# Lessons in minibinder design against a DUF6794 protein

The target is a DUF6794 domain-containing protein from Chlorobiaceae.

Target sequence: MPDPSLWPKTIDDAVERVIASMSEKEKSELGNSSEKELINFHFGLGWVIRNEFGLYQGNDALLKACARSRFNTFESLIFMNDPDEASGFIIEEVWKRLKRDAQTMSQRLIS

Starting minibinder: NRVKRKIRRARRRLRAFLEKLAEKSKKAGGGAVYTEEELKEMEERGEKFIKKMKPRFETKEKAKEELKKEMQ

Predicted starting complex, target first:
């Protein structure tokens, strides 16, 4: 059985693990996507996140972190336990990180 | 359908949460934590939020279904 203690429990840890697992081609494909295109990763990267990070298997800490980042406390109680939404949120956070890194690279080339 | 199940579950969670708060208020002497008016306002806020989220879930489910068709 996978060891639940190894699952990421924070958004930052989850994002770092996803990025560390991606090839340069995969990072480019995600980083060049628009926000509306992120849903296209639901059955690929999203499936990996949902299954490898234990979102169906009781990783409530990560689910709660995702919901609380998206919603206020009251709202998060209503929609907290939703692996599809949590994986989508993590993909969006990876996407933001990859776009930030690409901007930093461009600025280094200018300077 | 998956969106109907999500909404049904969300309403159950809202109801269960409000029932817990009402029970705590009764144990505290019937008015110490939350009044009936406050609980009603929270129920209305929760329902308004659920109705706001429903079309967003529906849009995502349509996109996922179209992706499934393209994968076949």
């Amino acid at each position: 059985m996978p060891d639940p203690s190894l699952w990421p429990k924070t958004i930052d840890d989850a994002v770092e693990r996803v990025i560390a697992s991606m090839s340069e081609k995969e990072k480019s494909e995600l980083g060049n996507s628009s926000e509306k295109e992120l849903i296209n990763f639901h059955f690929g990267l999203g499936w990996v996140i949902r299954n490898e990070f234990g979102l169906y298997q009781g990783n409530d800490a990560l689910l709660k972190a995702c919901a609380r980042s998206r919603f206020n406390t009251f709202e998060s109680l209503i929609f907290m336990n939703d692996p599809d939404e949590a994986s989508g949120f993590i993909i969006e956070e990876v996407w933001k990180r990859l776009k930030r890194d690409a901007q930093t690279m461009s600025q280094r080339l200018i300077s | 359908n998956r969106v109907k199940r999500k909404i049904r579950r969300a309403r159950r969670r809202l109801r269960a949460f409000l029932e817990k708060l009402a029970e705590k208020s009764k144990k505290a002497g019937g008015g110490a934590v939350y009044t009936e008016e406050e609980l009603k306002e929270m129920e209305e806020r929760g329902e308004k939020f659920i109705k706001k989220m429903k079309p967003r879930f529906e849009t995502k489910e349509k996109a996922k279904e179209e992706l499934k068709k393209e994968m076949q």

Every structure and every change in binding described here is computed, not measured.

## 1. L14Q and F49L

Problem: How do the binder swaps L14Q and F49L change predicted binding?

Solution: They erode it severely, and the starting design remains the current lead. The binder's Leu14, on helix 1, rests against target Phe74, while its Phe49, on helix 2, meets target Phe71, Glu75 and Phe79. The variant cannot be placed reliably on the target. Making one side chain polar and shrinking the other probably removes too much hydrophobic packing.

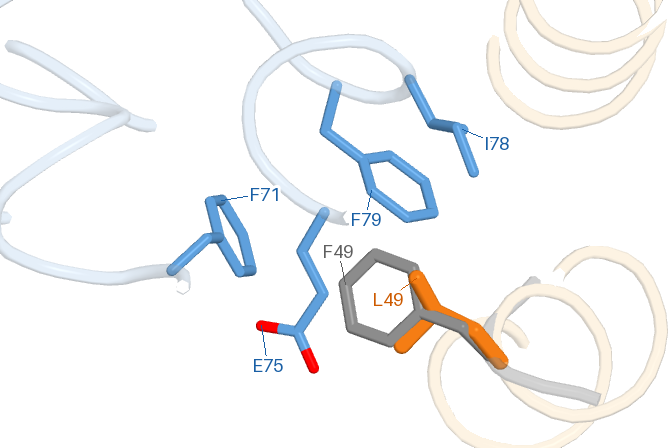
F49L, with the old side chain in gray, the new one in orange, and target Phe71, Glu75, Ile78 and Phe79 in blue. Throughout, dashed lines are the polar contacts of just the one model drawn; the text goes by what most predictions agree on, which may be fewer bonds.

## 2. K6R and F57A

Problem: True or false: K6R with F57A makes a weaker predicted binder.

Solution: True, far weaker. In the current lead, Lys6 forms salt bridges with target Asp82 and Glu85, and Phe57 lies against target Phe79 and Glu85. Arginine keeps the charge but changes the geometry, while alanine removes a ring. With no trustworthy model of the complex, neither swap can be singled out.

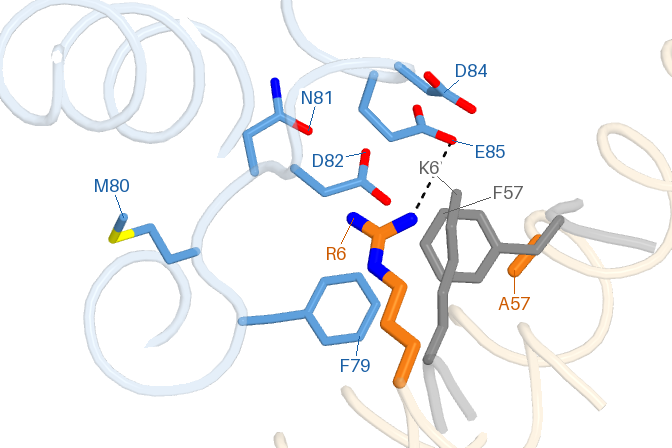
K6R and F57A near target Phe79, Asp82 and Glu85.

## 3. F17T and K68R

Problem: Should we prioritize F17T with K68R when choosing binders to make?

Solution: Yes; predicted binding rises, and this variant becomes the current lead. Binder Thr17 still touches target Phe74 but gives up Leu77, and Arg68 lies against target Phe43 as the lysine did. Elsewhere, binder Arg45 gains a salt bridge to target Glu75, and binder Glu61 no longer sits close to target Asp84. Better charge matching may explain the gain.

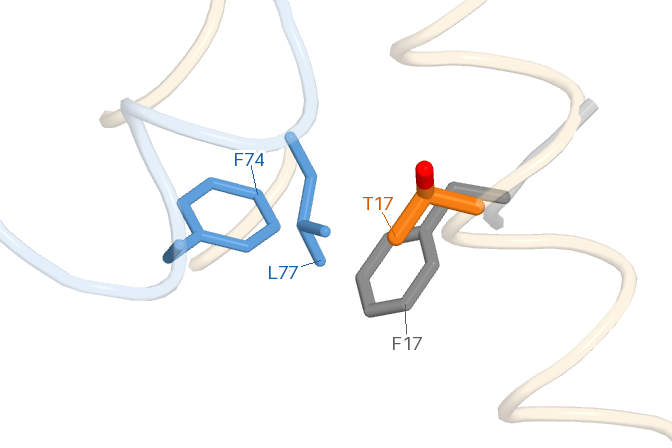
F17T beside target Phe74 and Leu77.

## 4. G46Q and F49H

Problem: What do G46Q and F49H do to predicted binding?

Solution: They cut it sharply. Binder Gly46 only grazes target Phe74 and Ile78, and may leave no room for glutamine. At position 49, histidine offers the target's phenylalanines a smaller, more polar ring. Both explanations are tentative, since no credible bound arrangement emerges.

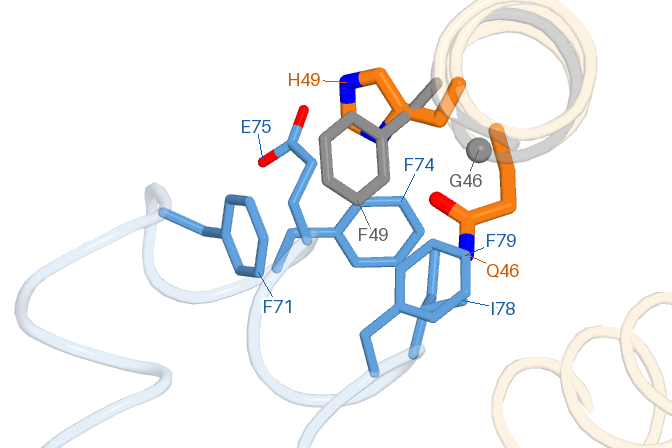
G46Q and F49H laid onto the earlier design's pose, near target Phe71, Phe74, Ile78 and Phe79.

## 5. A10M and K64Y

Problem: True or false: A10M with K64Y weakens modelled binding.

Solution: False; it strengthens it, and both swaps join the current lead. Binder Met10 reaches target Ile78 as well as Phe79, which alanine already touches. On helix 2, Tyr64 keeps the packing against target Ile39, His42 and Phe43 but forfeits lysine's salt bridge to Asp84. Binder Arg13 also gains a hydrogen bond to the backbone of target Leu77. Fuller coverage of nonpolar surface plausibly outweighs the lost charge pair.

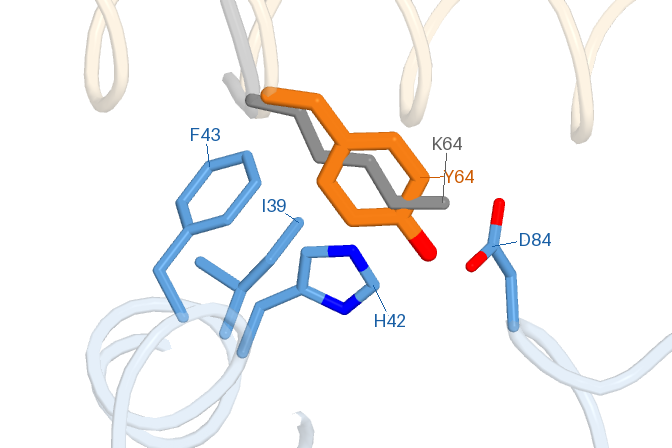
K64Y among target Ile39, His42, Phe43 and Asp84.

## 6. L14K and G46N

Problem: Does L14K with G46N deserve priority?

Solution: No; expected binding falls steeply, and the variant finds no dependable placement. Binder Leu14 now packs against target Phe74 and Ile78, the same residues that Gly46 skims. Lysine would bring a charge to this oily surface, and asparagine would add polar bulk where space appears scarce.

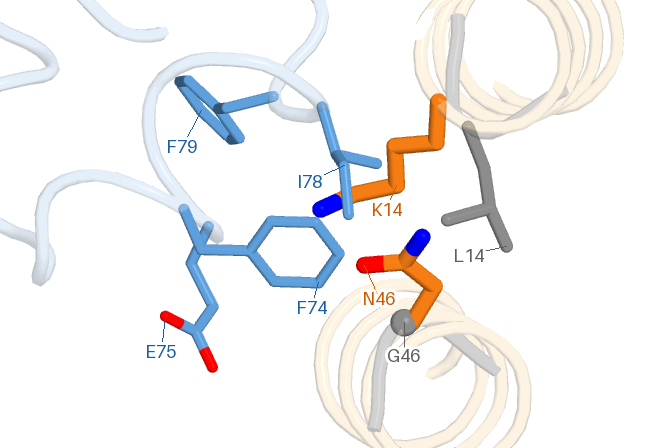
L14K and G46N overlaid on the earlier design's pose, near target Phe74 and Ile78.

## 7. R45Q and R68K

Problem: Briefly, how do R45Q and R68K affect computed binding?

Solution: They leave it about as it is, so the current lead stays. Binder Gln45 loses arginine's packing on target Phe74 and its salt bridge to Glu75, while Lys68 still meets target Phe43. That salt bridge seems dispensable, which cautions against crediting it for the gain in variant 3.

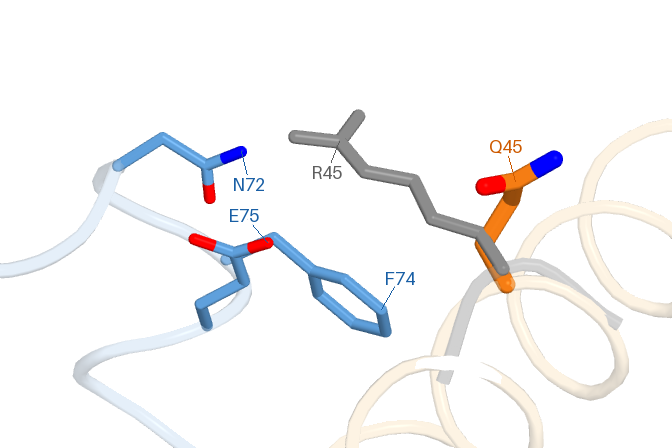
R45Q beside target Asn72, Phe74 and Glu75.

## 8. G46L and R68E

Problem: True or false: G46L with R68E is predicted to bind more weakly.

Solution: True, by a wide margin. Binder Leu46 still only brushes target Phe74 and Ile78, and Glu68 stays on target Phe43 with its charge reversed. However, binder Met10, Thr17 and Ile50 lose their packing on target Phe79, Phe74 and Ile78, respectively. Leucine may wedge the surfaces apart, though the charge reversal could also contribute.

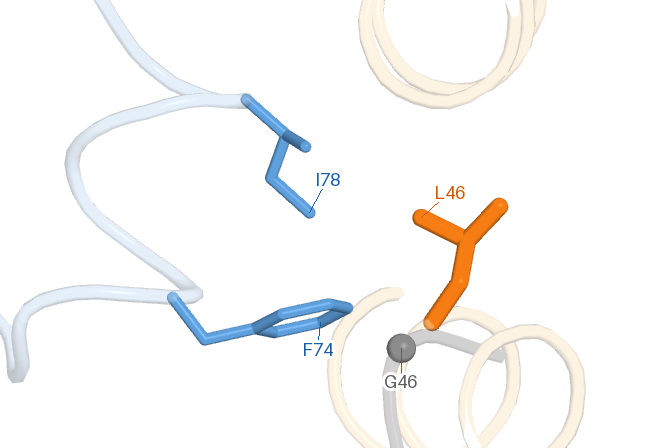
G46L facing target Phe74 and Ile78.

## 9. F57Y and K60I

Problem: Should F57Y with K60I be among the first binders we make?

Solution: No; predicted binding falls. Binder Tyr57 adds a hydrogen bond to the backbone of target Met80. At position 60, isoleucine touches target His42, Asp84 and Glu85 but cannot keep lysine's salt bridge to Glu85. A nonpolar group beside those acids may cost more than the hydrogen bond returns, and binder Tyr64 also slips off target Ile39.

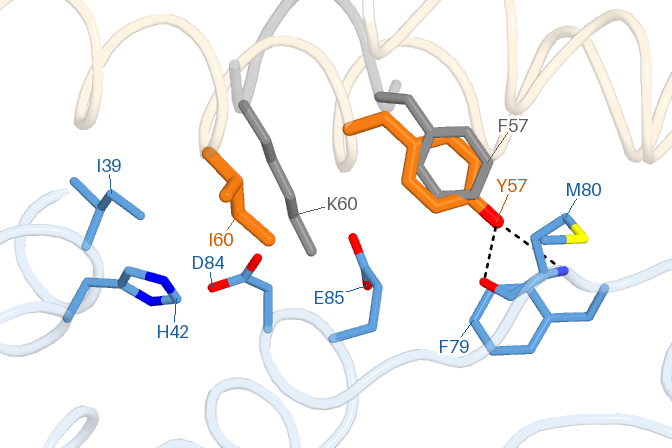
F57Y and K60I near target His42, Phe79, Met80, Asp84 and Glu85.

## 10. F49W and L67I

Problem: How does modelled binding respond to F49W and L67I?

Solution: It declines. Binder Trp49 keeps phenylalanine's partners, target Phe71, Glu75, Ile78 and Phe79, while Ile67 holds target Ile39 and Phe43 but loses Asn40. Such similar contacts explain little, although the larger ring or the differently branched chain may fit less comfortably.

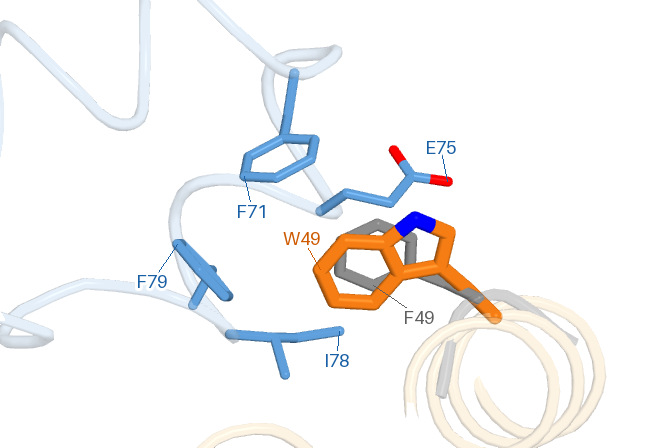
F49W against target Phe71, Glu75, Ile78 and Phe79.

## 11. L14E and R45E

Problem: True or false: L14E with R45E lowers expected affinity.

Solution: True, drastically, and no convincing complex is predicted. Binder Glu14 would put a carboxylate where leucine covers target Phe74 and Ile78, and Glu45 would turn an attraction to target Glu75 into repulsion. Since glutamine is tolerated at 45, the loss of arginine alone is an unlikely cause.

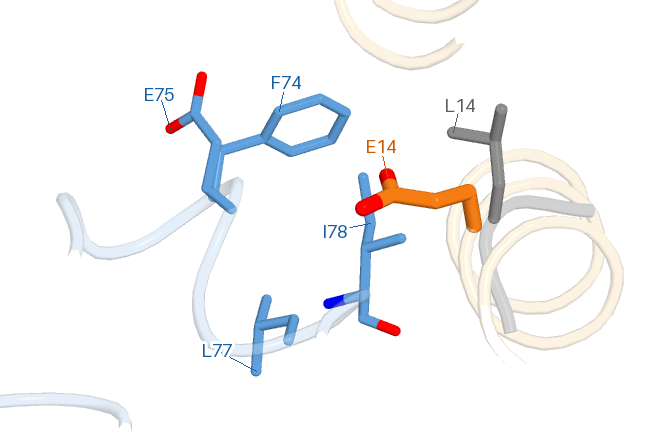
L14E set onto the earlier design's pose, near target Phe74, Glu75 and Ile78.

## 12. L21Y and K24E

Problem: Is L21Y with K24E worth prioritizing?

Solution: Yes; computed binding improves, making this the current lead. Neither of these helix 1 positions has a stable target contact beforehand. Now binder Tyr21 reaches target Phe74 as Thr17 lets go, and binder Met10 and Phe57 pick up target Met80. Because binder Glu24 still has no lasting partner on the target, the aromatic contact is the likelier cause, though the swaps are not tested separately.

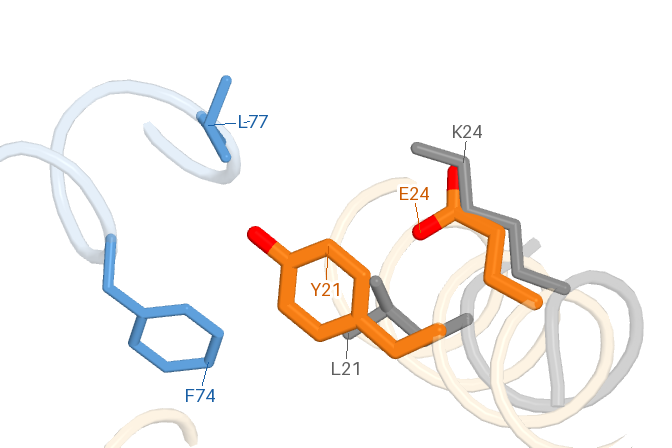
L21Y and K24E, with target Phe74 and Leu77.

## 13. F49D and R56K

Problem: In short, what is the predicted effect of F49D and R56K?

Solution: Predicted binding drops heavily. Binder Asp49 keeps target Phe79 but loses Phe71 and Ile78, and it sets a negative charge beside target Glu75. Position 56 makes no persistent target contact either way, so lost packing and repulsion at 49 probably dominate. New salt bridges from binder Lys6 and Arg9 do not compensate.

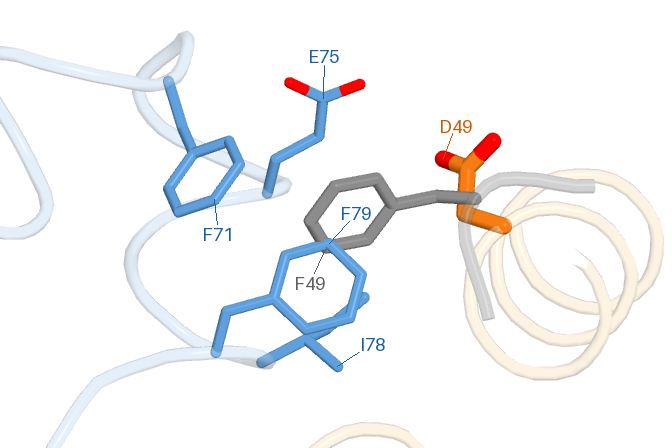
F49D among target Phe71, Glu75, Ile78 and Phe79.

## 14. I50A and R68Q

Problem: True or false: I50A with R68Q gives a weaker binder in the predictions.

Solution: True, much weaker, with no well-defined binding mode. In the current lead, Ile50 only lightly touches target Ile78, and Arg68 leans on target Phe43. These modest contacts do not explain so large a loss. Perhaps the isoleucine helps hold the binder's own helices in position.

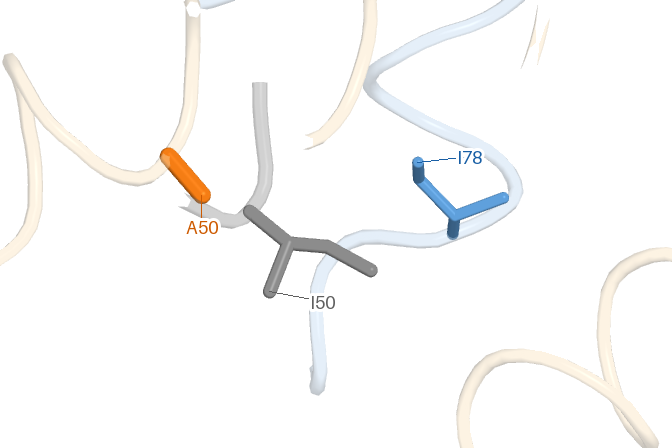
I50A superimposed on the earlier design's pose, beside target Ile78.

## 15. M53Q and F57T

Problem: Should we give M53Q with F57T priority?

Solution: There is no particular reason to; predicted binding barely moves, and the current lead stays. Binder Gln53 retains only a glancing contact where methionine packs on target Phe71, and Thr57 abandons target Phe79, Met80 and Glu85. Either these contacts matter little, or gains such as a salt bridge from binder Lys6 to target Asp84 offset them.

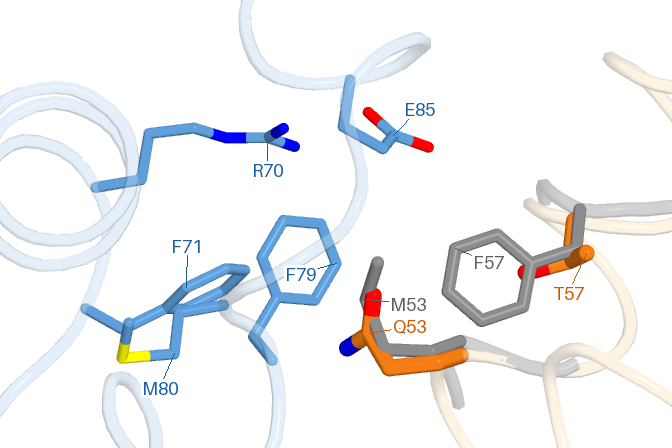
M53Q and F57T near target Phe71, Phe79, Met80 and Glu85.

## 16. R2N and K60H

Problem: How do R2N and K60H alter expected binding?

Solution: They erode it. Binder Asn2 loses arginine's salt bridge to target Asp84, and His60 trades lysine's salt bridge to target Glu85 for a hydrogen bond. Less positive charge facing this acidic patch is a plausible cause, even though binder Arg56 now pairs with target Glu85.

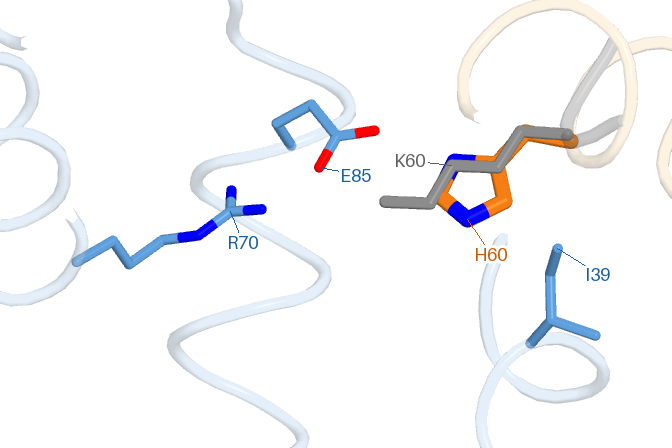
K60H near target Ile39, Arg70 and Glu85.

## 17. M42K and G46A

Problem: True or false: M42K with G46A reduces computed binding.

Solution: True, greatly. Binder Lys42 still lies on target Phe74, and Ala46 remains at the fringe of target Phe74 and Ile78, so the local contacts offer little explanation. A charge beside the ring may be costly, or even a methyl group at 46 may crowd the interface. Every variant replacing Gly46 fares far worse, though always with a second swap.

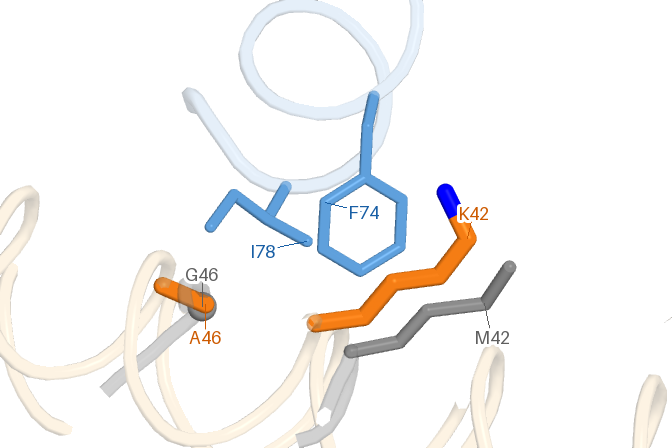
M42K and G46A beside target Phe74 and Ile78.

## 18. R13A and R68K

Problem: Would you prioritize R13A with R68K?

Solution: Not especially; predicted binding is about the same, and neither swap is kept. Binder Ala13 still touches target Ile78 but loses arginine's hydrogen bonds to the backbone of target Leu77 and Phe79. Binder Lys68 stays on target Phe43. The hydrogen bonds apparently add little, perhaps because water can satisfy the same groups.

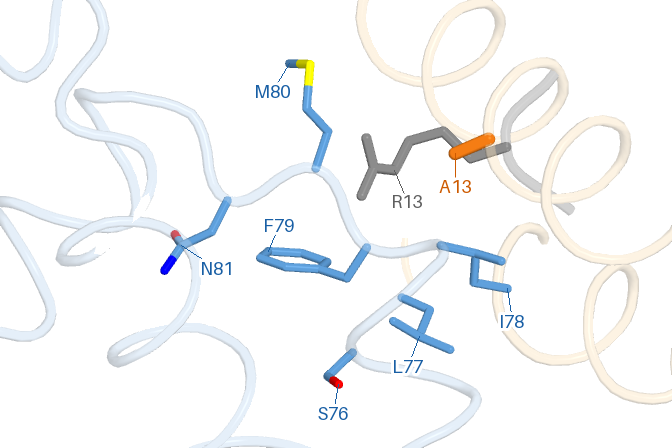
R13A near target Leu77, Ile78 and Phe79.

## The final design

The best design is variant 12, which carries A10M, F17T, L21Y, K24E, K64Y and K68R. Its complex is modelled with confidence, and it is predicted to bind far better than the start.

Final sequence: NRVKRKIRRMRRRLRATLEKYAEESKKAGGGAVYTEEELKEMEERGEKFIKKMKPRFETKEKAYEELRKEMQ

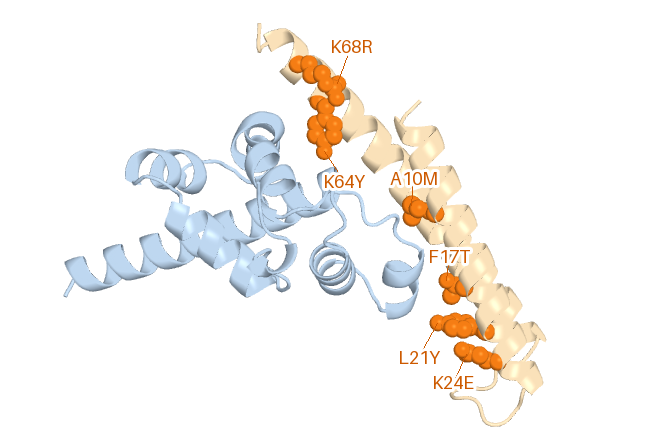
The final complex, with the target in pale blue, the binder in pale orange, and side chains that differ from the start as orange spheres.

## What this target wants from a binder

The predictions favor close hydrophobic coverage of target Phe71, Phe74, Ile78 and Phe79. Because swaps always come in pairs, the firmest lessons come from binder positions tested repeatedly: keep leucine at 14, glycine at 46 and phenylalanine at 49. Avoid polar or charged residues at 14 and 49, and added bulk at 46. Binder Met10 and Tyr21 extend this coverage in improved variants, and Met42 and Ile50 are prudent to retain.

Against target Ile39, His42 and Phe43, the favored design offers tyrosine at 64, leucine at 67 and a long, positive side chain at 68, where arginine and lysine appear interchangeable. Facing target Asp82, Asp84 and Glu85, the predictions favor keeping the binder's basic Arg2, Lys6 and Lys60.

Binder positions 13, 45, 53 and 57 each tolerate a swap that removes contacts. The predictions leave some freedom there, provided the hydrophobic center stays snug and the target's acidic patch keeps its positive partners.